# Side-chain swaps in an antibody Fv against a peptidase inhibitor family I36 protein

The target was a peptidase inhibitor family I36 protein from Streptosporangiales.

Target sequence: MNGIVRRVSLTVAGAAVAAGVTVPVSAAHADEPLPCPRIFGVLCVFTGPNGHGELRLFRHEEQFLAPPVRSAQNQSPLPWCLYRDPGFNGEHREIDRGQTIGDLGFHAHSARPGNCPA

Starting Fv, numbered sequentially along each chain: VH: QVHLVQSGAEVKEPGSSVTVSCKASGGTFDKIAISWVRQAPGQGLEWMGGIVPIVDFATSAQRFQGRVTFTADESTTTVYMDLSSLRSDDTAVYYCARNGEPDNPWGRGGSGSDFASWGQGTLVTVSS VL: EIVMTQSPATLSLSSGERATLSCRASRSVGTTVAWYQQKPGQAPRLLIYDTSKRATGFSARFAGSGSGTEFTLTISSLQSEDSAIYYCQQSLRSSPPTFGQGTKVEIK

In silico complex, binder last:
């Protein structure tokens, strides 16, 4: 098992933009954390509590989050469910539409849109 | 201060496409979302969608899905709106706009979009 | 989609009078309302954000208030340069941003 691979890769220059999976933010300038951008339709997740650490953005489910995440802001019209384990398993926490959660209470390794299971 | 400068006015035929550019200068490009808002003659404002250039992410309002594409070029600090299948009711001034500086990781004032800076607008006229 | 409804459509007042512009949301938007001023031939200009926070470059004559579904922009002593169309906008994170249809303020 390799250690956590930090993917602070840049590449925004001249690229056509497709919605969906985001890449790690700028590798050439990875000194300053990004806030959740003020754009509708995404789930923002962060590796640290209270929006600290590395930002990732999702529109679609993610079966494996690495590094795992501790906080989230739901800027989408759907609830999301964040899970402790990959593949939507283990302890979970629901994040309602527009909700901000500063500490999930665990490190989440997967996420998908929709309510958490009962 | 961020300045947003847009490309010039366009006259287009129905069924064609248009590209409007929006160059950001005088600030950082890498921490912002750029939205597009249009205004038909004598009417109000309508959000079309936007782009977060640094993370290669774009979204559109539902009524424009399938017709609008947003792209960015970091090397020139420019974003682009491409609108296809033009029709006469697409005649409008098209604005790019960006949010104010966030004051915490959750955004400015803790809530959604406020458009703090606007381009000068680009009139797109679709002849009938 | 959250509908923002402004009233009145036109507000015609003398210089020095107090202008009151109303904006109603079709459902609660908390305090996520902004106001914009737009003069003829110009882009909109952010005036108020988060209901009551004034943007740089506007005098204390401009004040915003409200919460939930009812919001107000007040201009305490109307001046000739305040003649413009004013738009409200909700920015609830769970919704696409939407704008009211505008209130035109005129000086008699």
């Amino acid at each position: 098992m390799n250690g956590i691979v930090r993917r602070v890769s840049l590449t925004v220059a001249g690229a056509a933009v497709a919605a969906g999976v985001t890449v790690p933010v700028s590798a050439a300038h990875a000194d300053e954390p990004l806030p959740c951008p003020r754009i509708f339709g995404v789930l923002c997740v962060f590796t640290g509590p209270n929006g600290h650490g590395e930002l990732r953005l999702f529109r679609h489910e993610e079966q494996f989050l690495a590094p795992p995440v501790r906080s989230a802001q739901n800027q989408s019209p759907l609830p999301w469910c964040l899970y402790r384990d990959p593949g939507f398993n283990g302890e979970h926490r629901e994040i309602d539409r527009g909700q901000t959660i500063g500490d999930l209470g665990f490190h989440a390794h997967s996420a998908r849109p929709g309510n958490c299971p009962a | 201060q961020v300045h947003l400068v847009q490309s010039g006015a366009e006259v287009k035929e129905p069924g064609s496409s248009v590209t409007v550019s929006c160059k950001a200068s005088g600030g950082t490009f890498d921490k912002i979302a750029i939205s597009w808002v249009r205004q038909a003659p004598g009417q109000g404002l309508e959000w079309m969608g936007g782009i977060v250039p640094i993370v290669d992410f774009a979204t559109s309002a539902q009524r424009f899905q399938g017709r609008v594409t947003f792209t960015a070029d970091e090397s020139t600090t420019t974003v682009y709106m491409d609108l296809s299948s033009l029709r006469s009711d697409d005649t409008a001034v098209y604005y790019c706009a960006r949010n104010g500086e966030p004051d915490n990781p959750w955004g400015r004032g803790g809530s959604g979009s406020d458009f703090a800076s606007w381009g000068q607008g680009t009139l797109v006229t679709v002849s009938s | 989609e959250i509908v923002m409804t402004q009233s009145p459509a036109t507000l015609s007042l003398s210089s020095g009078e107090r202008a009151t512009l109303s904006c109603r949301a079709s459902r609660s938007v908390g305090t996520t309302v902004a106001w914009y001023q737009q003069k003829p031939g110009q882009a909109p200009r952010l005036l108020i954000y988060d209901t009551s926070k004034r943007a740089t470059g506007f005098s204390a004559r401009f004040a915003g208030s409200g919460s939930g579904t009812e919001f107000t922009l007040t201009i305490s002593s109307l001046q000739s340069e305040d003649s413009a169309i004013y738009y409200c906008q909700q920015s609830l994170r769970s919704s696409p941003p939407t704008f009211g249809q505008g209130t035109k303020v005129e000086i008699k």

All structures and effects on binding were predicted by computation, and none was measured.

## 1. VH Asp56→Gly and VL Pro96→Gly

With VH Asp56→Gly and VL Pro96→Gly, predicted affinity declined from the reference, the best design so far and here the starting Fv. VL Pro96 had rested against target Phe40, which glycine only grazed, while VH position 56 made no steady contact in either form. The Fv shifted and lost the hydrogen bond from VH Ser113 to the backbone of target Arg38. Neither swap was kept.

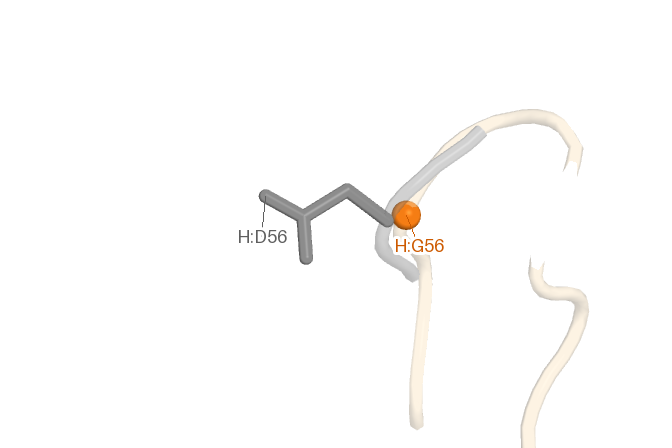
VH Asp56→Gly is shown with the old binder laid onto the new pose, the old side chain gray and the new residue orange; target residues, blue in close-ups, were too distant to draw. Dashes in these pictures mark polar contacts in a single prediction; the text follows the consensus of the predictions, so the two can differ.

## 2. VH Asp56→Gly

Under VH Asp56→Gly alone, the modelled interface became neither clearly stronger nor weaker, and the reference stood. The position still had no steady partner, although VH Ile54 lost touch with target Leu34. This pointed to VL Pro96→Gly as the cause of the previous decline, probably because it removed the proline ring's nonpolar surface from target Phe40 and loosened CDR-L3.

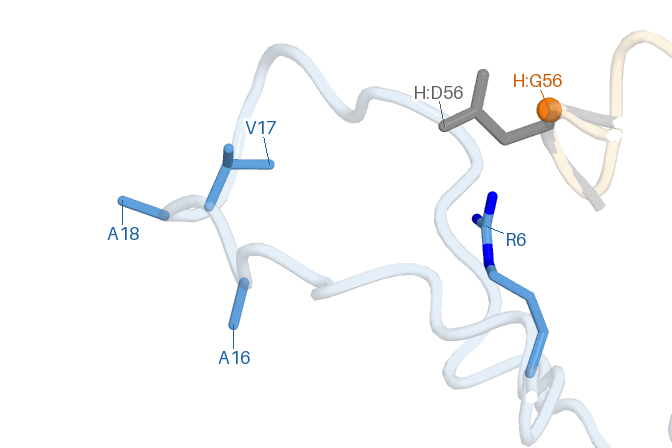
VH Asp56→Gly is shown with target Arg6, Ala16, Val17 and Ala18.

## 3. VH Gly112→Ala

As a result of VH Gly112→Ala, predicted affinity was lost, and the swap was dropped. The backbone of this CDR-H3 glycine had hydrogen-bonded to target Arg38. Alanine only brushed that residue, and the neighbouring bond from VH Ser113 to its backbone also disappeared. In this reference, the added methyl group may have disturbed the loop shape supporting both bonds.

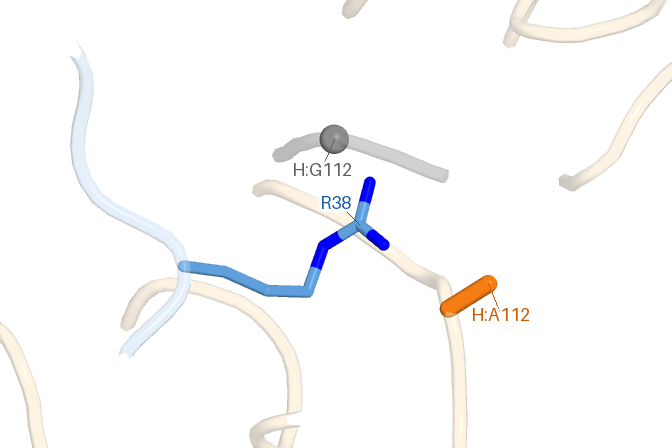
VH Gly112→Ala is shown with target Arg38, the old binder laid onto the new pose.

## 4. VH Gly50→Ser and VH Ala58→Val

For VH Gly50→Ser with VH Ala58→Val, computed affinity fell below the reference. Both CDR-H2 positions went from marginal to closer contact: serine pressed against target Ile39, and the valine backbone hydrogen-bonded to target Arg59. However, the Fv moved, and VH Ser113 lost its bond to the backbone of target Arg38. The new contacts may have come at the expense of the wider fit. Neither swap could be blamed separately, and both were discarded.

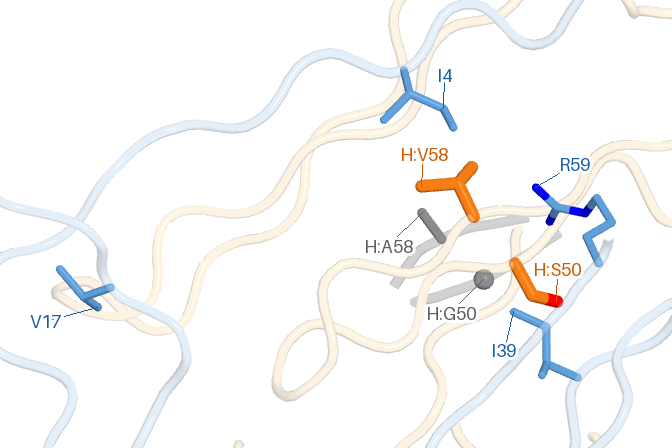
VH Ala58→Val and VH Gly50→Ser are shown with target Ile4, Val17, Ile39 and Arg59.

## 5. VL Ser94→Asn

Under VL Ser94→Asn, the predicted interface became weaker, so serine stayed. Both residues lay against target Arg97, and the larger neutral amide added no bond to it. The pose changed, bringing VL Arg93 against target Arg38. That meeting of positive charges may have been unfavorable, but the contacts at VL position 94 did not themselves explain the decline.

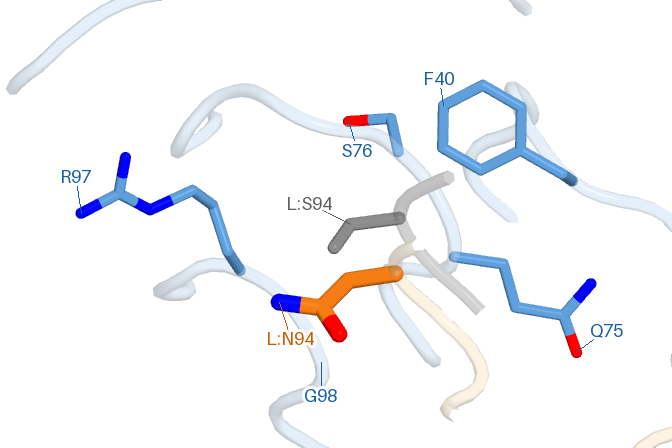
VL Ser94→Asn is shown with target Phe40, Gln75, Ser76, Arg97 and Gly98.

## 6. VH Gly50→Val

VH Gly50→Val resulted in a large loss of predicted affinity and was not kept. Valine pressed on target Ile39, which glycine had scarcely reached. The Fv shifted, gaining contacts with target Pro37 and Leu55 but separating VH Ile54, Thr59 and Asn99 from target Leu34, Ile39 and Arg38, respectively. Together with design 4, this suggested that glycine left room for target Ile39 and that a branched side chain crowded it badly.

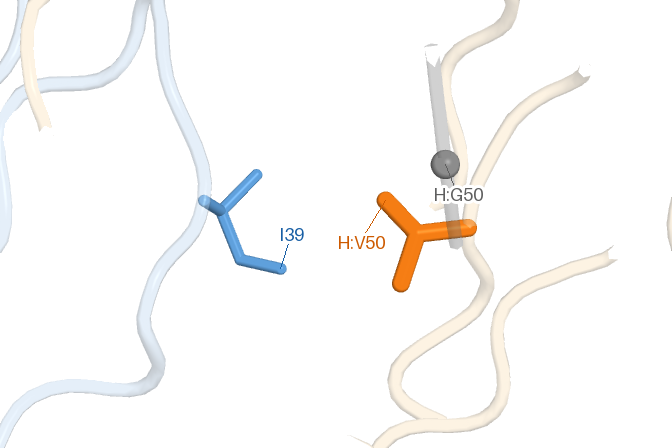
VH Gly50→Val is shown with target Ile39.

## 7. VH Gly100→Ala

With VH Gly100→Ala, computed affinity showed no real departure from the reference, which was retained. This CDR-H3 glycine had only skimmed target Arg38, and alanine made no steady contact. Although the pose moved, there was apparently little to lose at this position.

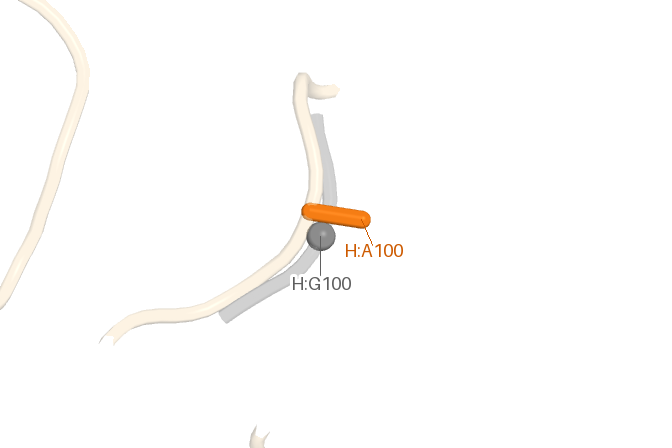
VH Gly100→Ala is shown, with no target residue near enough to draw.

## 8. VH Phe57→Ile and VL Ser94→Asp

Under VH Phe57→Ile and VL Ser94→Asp, the modelled interface became stronger. VL Asp94 kept serine's contact with target Arg97 and added a salt bridge and a backbone hydrogen bond to it. Asparagine, similar in size but neutral, had formed neither, so the negative charge plausibly helped.

VH Ile57 still lay against target Leu57 and Arg59 but lacked phenylalanine's contact with target Val42. In the shifted pose, VH Thr59 left target Ile39, met target Arg59 and hydrogen-bonded to the backbone of target Phe40, while VH Ile54 and Val55 parted from target Leu34 and Leu57. Neither swap was tested alone, so the gain belonged to the pair, and both entered the new reference.

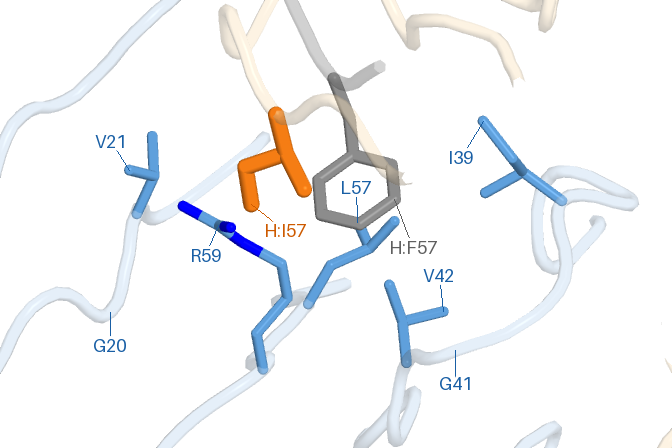
VH Phe57→Ile is shown with target residues including Ile39, Val42, Leu57 and Arg59.

## 9. VH Ile54→Ala and VH Gly112→Ser

As a result of VH Ile54→Ala and VH Gly112→Ser, predicted affinity was essentially neither gained nor lost, and the reference stood. VH Ile54 had only grazed target Val8, as VH Gly112 had target Arg38, and neither replacement found a steady partner. The glycine's hydrogen bond was already absent from this reference, which may explain the contrast with design 3.

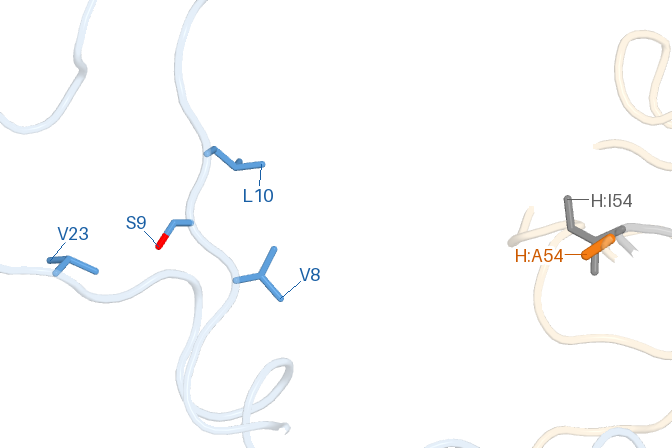
VH Ile54→Ala is shown with target Val8, Ser9, Leu10 and Val23.

## 10. VL Arg93→Leu

With VL Arg93→Leu, predicted affinity improved over the reference. This CDR-L3 arginine had hydrogen-bonded to target Gln75 but held its positive charge close to target Arg38. Leucine gave up the bond and nestled against target Arg38, Gln73, Gln75 and Gly98. As the Fv resettled, VH Val52 and Val55 met target Leu57, and VH Pro102 met target Pro35. Relief of charge repulsion and broader packing probably outweighed the lost bond. This design became the reference.

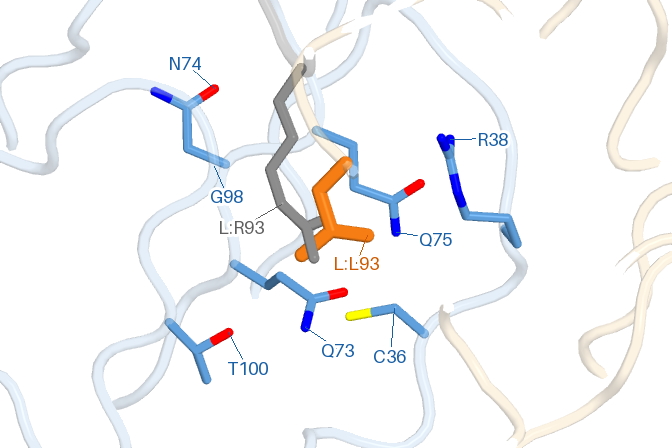
VL Arg93→Leu is shown with target residues including Arg38, Gln73, Gln75 and Gly98.

## 11. VH Gly100→Ala and VL Ser95→Trp

Under VH Gly100→Ala and VL Ser95→Trp, the predicted interface became far weaker, and both swaps were dropped. The original residues had lightly touched target Arg38 and Phe40, respectively. The new complex could not be modelled reliably, so its contacts offered no explanation. Because the alanine had been tolerated alone in an earlier reference, the bulky tryptophan was the likelier cause.

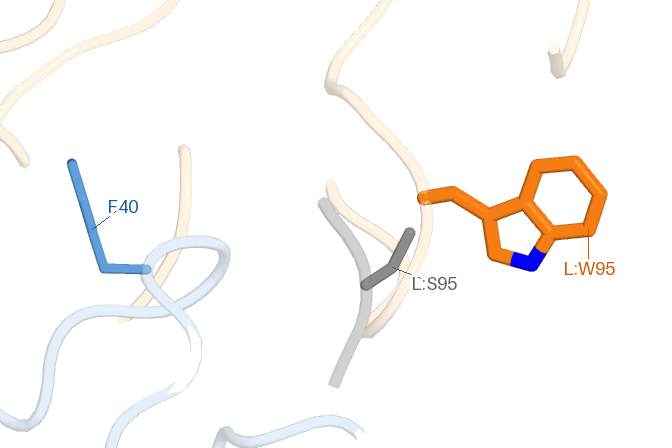
VL Ser95→Trp is shown with target Phe40.

## 12. VH Val52→Tyr

As a result of VH Val52→Tyr, computed affinity was lost, so valine stayed. Tyrosine met the same nonpolar patch as valine, formed by target Pro37, Ile39 and Leu57. The pose shifted, and VH Pro105 gained a backbone hydrogen bond with target Cys36, but VH Val55 came away from target Leu57. The larger ring may have displaced its neighbours on a patch that valine already covered.

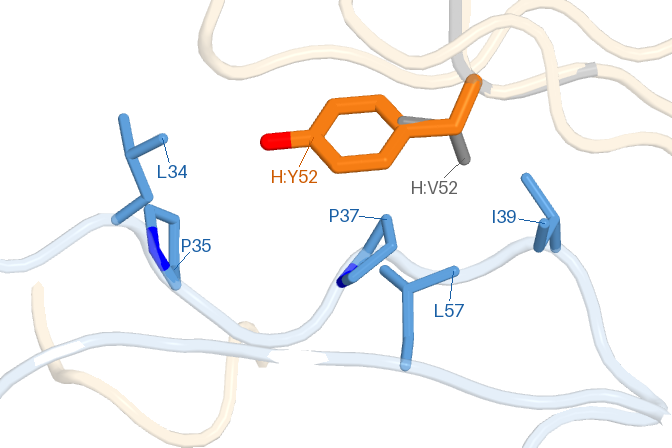
VH Val52→Tyr is shown with target Leu34, Pro35, Pro37, Ile39 and Leu57, the old binder laid onto the new pose.

## 13. VH Ala33→Ser and VH Val55→Leu

For VH Ala33→Ser with VH Val55→Leu, predicted affinity stayed about level with the reference. Where the CDR-H1 alanine had skimmed target Pro37, Arg38 and Ile39, serine hydrogen-bonded to the backbone of target Arg38. The new leucine kept valine's contact with target Leu57 and also reached target Leu55. The contacts did not reveal why these additions brought no benefit, and neither swap was kept.

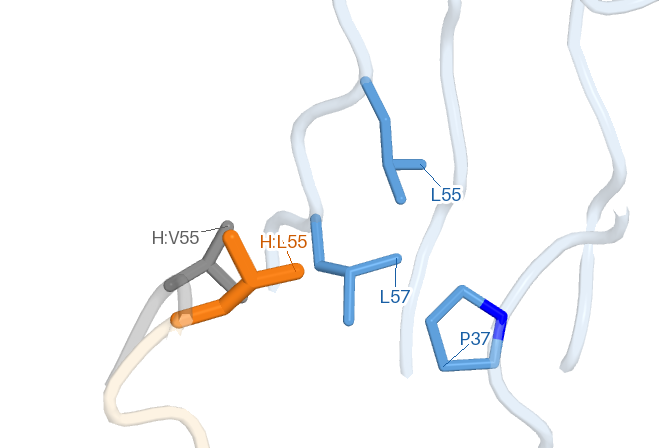
VH Val55→Leu is shown with target Pro37, Leu55 and Leu57.

## 14. VH Ile32→Leu and VL Ser95→Phe

Under VH Ile32→Leu and VL Ser95→Phe, the modelled interface became far weaker, and both swaps were discarded. The old residues had brushed target Pro37 and Phe40, respectively, and the new ones made no steady contact. The nonpolar centre changed register: VH Trp47 moved from target Phe40 to Ile39, while VH Val52 left target Ile39 and Leu57 for Phe40. As in design 11, an aromatic residue at VL position 95 was the suspected cause, though it was never tested alone.

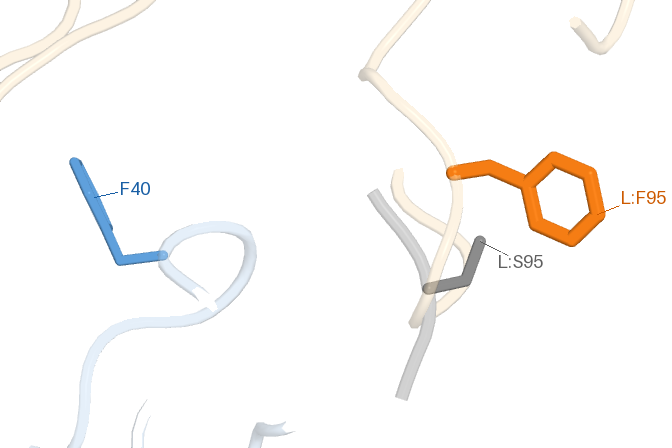
VL Ser95→Phe is shown with target Phe40.

## 15. VH Val55→Tyr

VH Val55→Tyr resulted in no clear gain or loss of predicted affinity, and the reference stood. Tyrosine retained contact with target Leu57 and added target Leu55, but VH Val52 parted from target Leu57 and VL Leu93 from target Gln73. As with leucine, the position seemed to accommodate extra bulk without profiting from it.

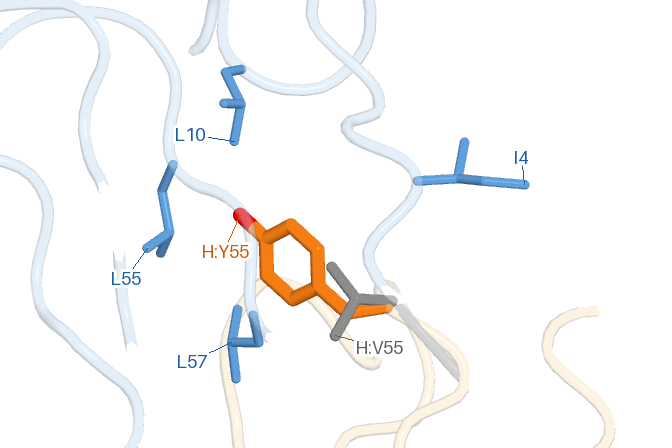
VH Val55→Tyr is shown with target Ile4, Leu10, Leu55 and Leu57, the old binder laid onto the new pose.

## 16. VH Gly50→Ser and VL Leu93→Met

With VH Gly50→Ser and VL Leu93→Met, computed affinity declined from the reference, and neither swap was kept. Serine again pressed on target Ile39. Methionine preserved leucine's contacts with target Gln73, Gln75 and Gly98 but not with target Arg38, which instead formed a salt bridge with VH Asp114 and a hydrogen bond with VL Ser91. The result was consistent with crowding at VH position 50, although methionine could also have contributed.

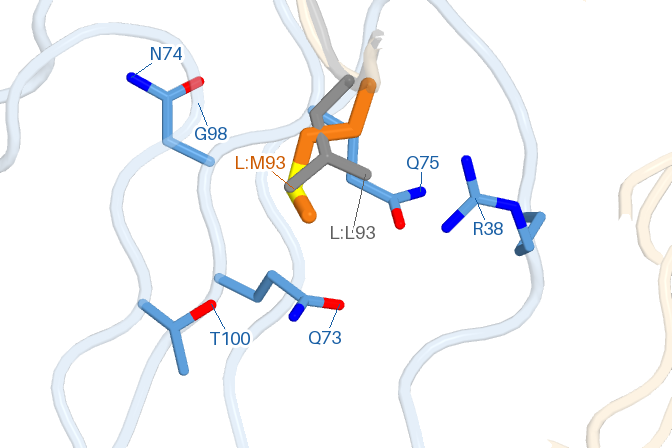
VL Leu93→Met is shown with target residues including Arg38, Gln73, Gln75 and Gly98, the old binder laid onto the new pose.

## Final design and target preferences

Design 10 was the best overall, carrying VH Phe57→Ile, VL Arg93→Leu and VL Ser94→Asp. Its interface was modelled confidently, and its predicted binding was far better than that of the starting Fv.

Final sequence: VH: QVHLVQSGAEVKEPGSSVTVSCKASGGTFDKIAISWVRQAPGQGLEWMGGIVPIVDIATSAQRFQGRVTFTADESTTTVYMDLSSLRSDDTAVYYCARNGEPDNPWGRGGSGSDFASWGQGTLVTVSS VL: EIVMTQSPATLSLSSGERATLSCRASRSVGTTVAWYQQKPGQAPRLLIYDTSKRATGFSARFAGSGSGTEFTLTISSLQSEDSAIYYCQQSLLDSPPTFGQGTKVEIK

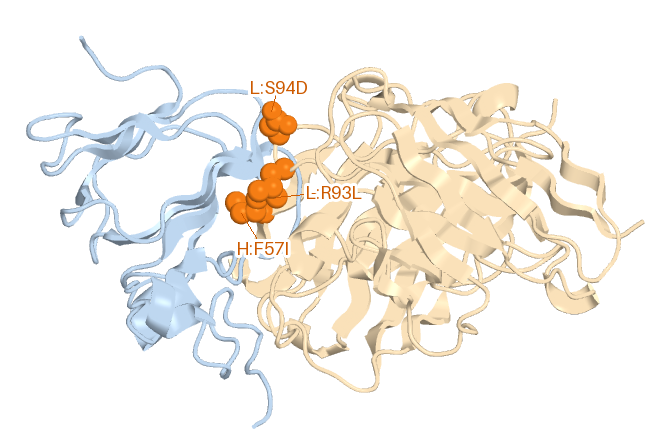
The whole final complex is shown with the target pale blue, the binder pale orange and the side chains that differ from the start as orange spheres.

The predictions favored a CDR-L3 suited to the target's arginines. VL position 93 did best with an uncharged leucine beside target Arg38 and Gln75. At VL position 94, aspartate paired with target Arg97, although its benefit was seen only together with VH Ile57.

They also favored preserving the nonpolar centre, with VH Trp47 and VL Pro96 against target Phe40 and a compact VH Val52 against target Pro37, Ile39 and Leu57. VH Val55 and Ile57 covered target Leu57, VH Pro102 lay on target Pro35 and Cys36, and VH Ala58 and Thr59 supplied hydrogen bonds to target Arg59 and the Phe40 backbone.

The predictions argued against adding a side chain at VH position 50, placing tyrosine at VH position 52 or asparagine at VL position 94, and probably against removing the VL Pro96 ring or putting an aromatic residue at VL position 95. Additional contacts alone were a poor guide, and the predicted gains came with better charge matching around an intact nonpolar centre.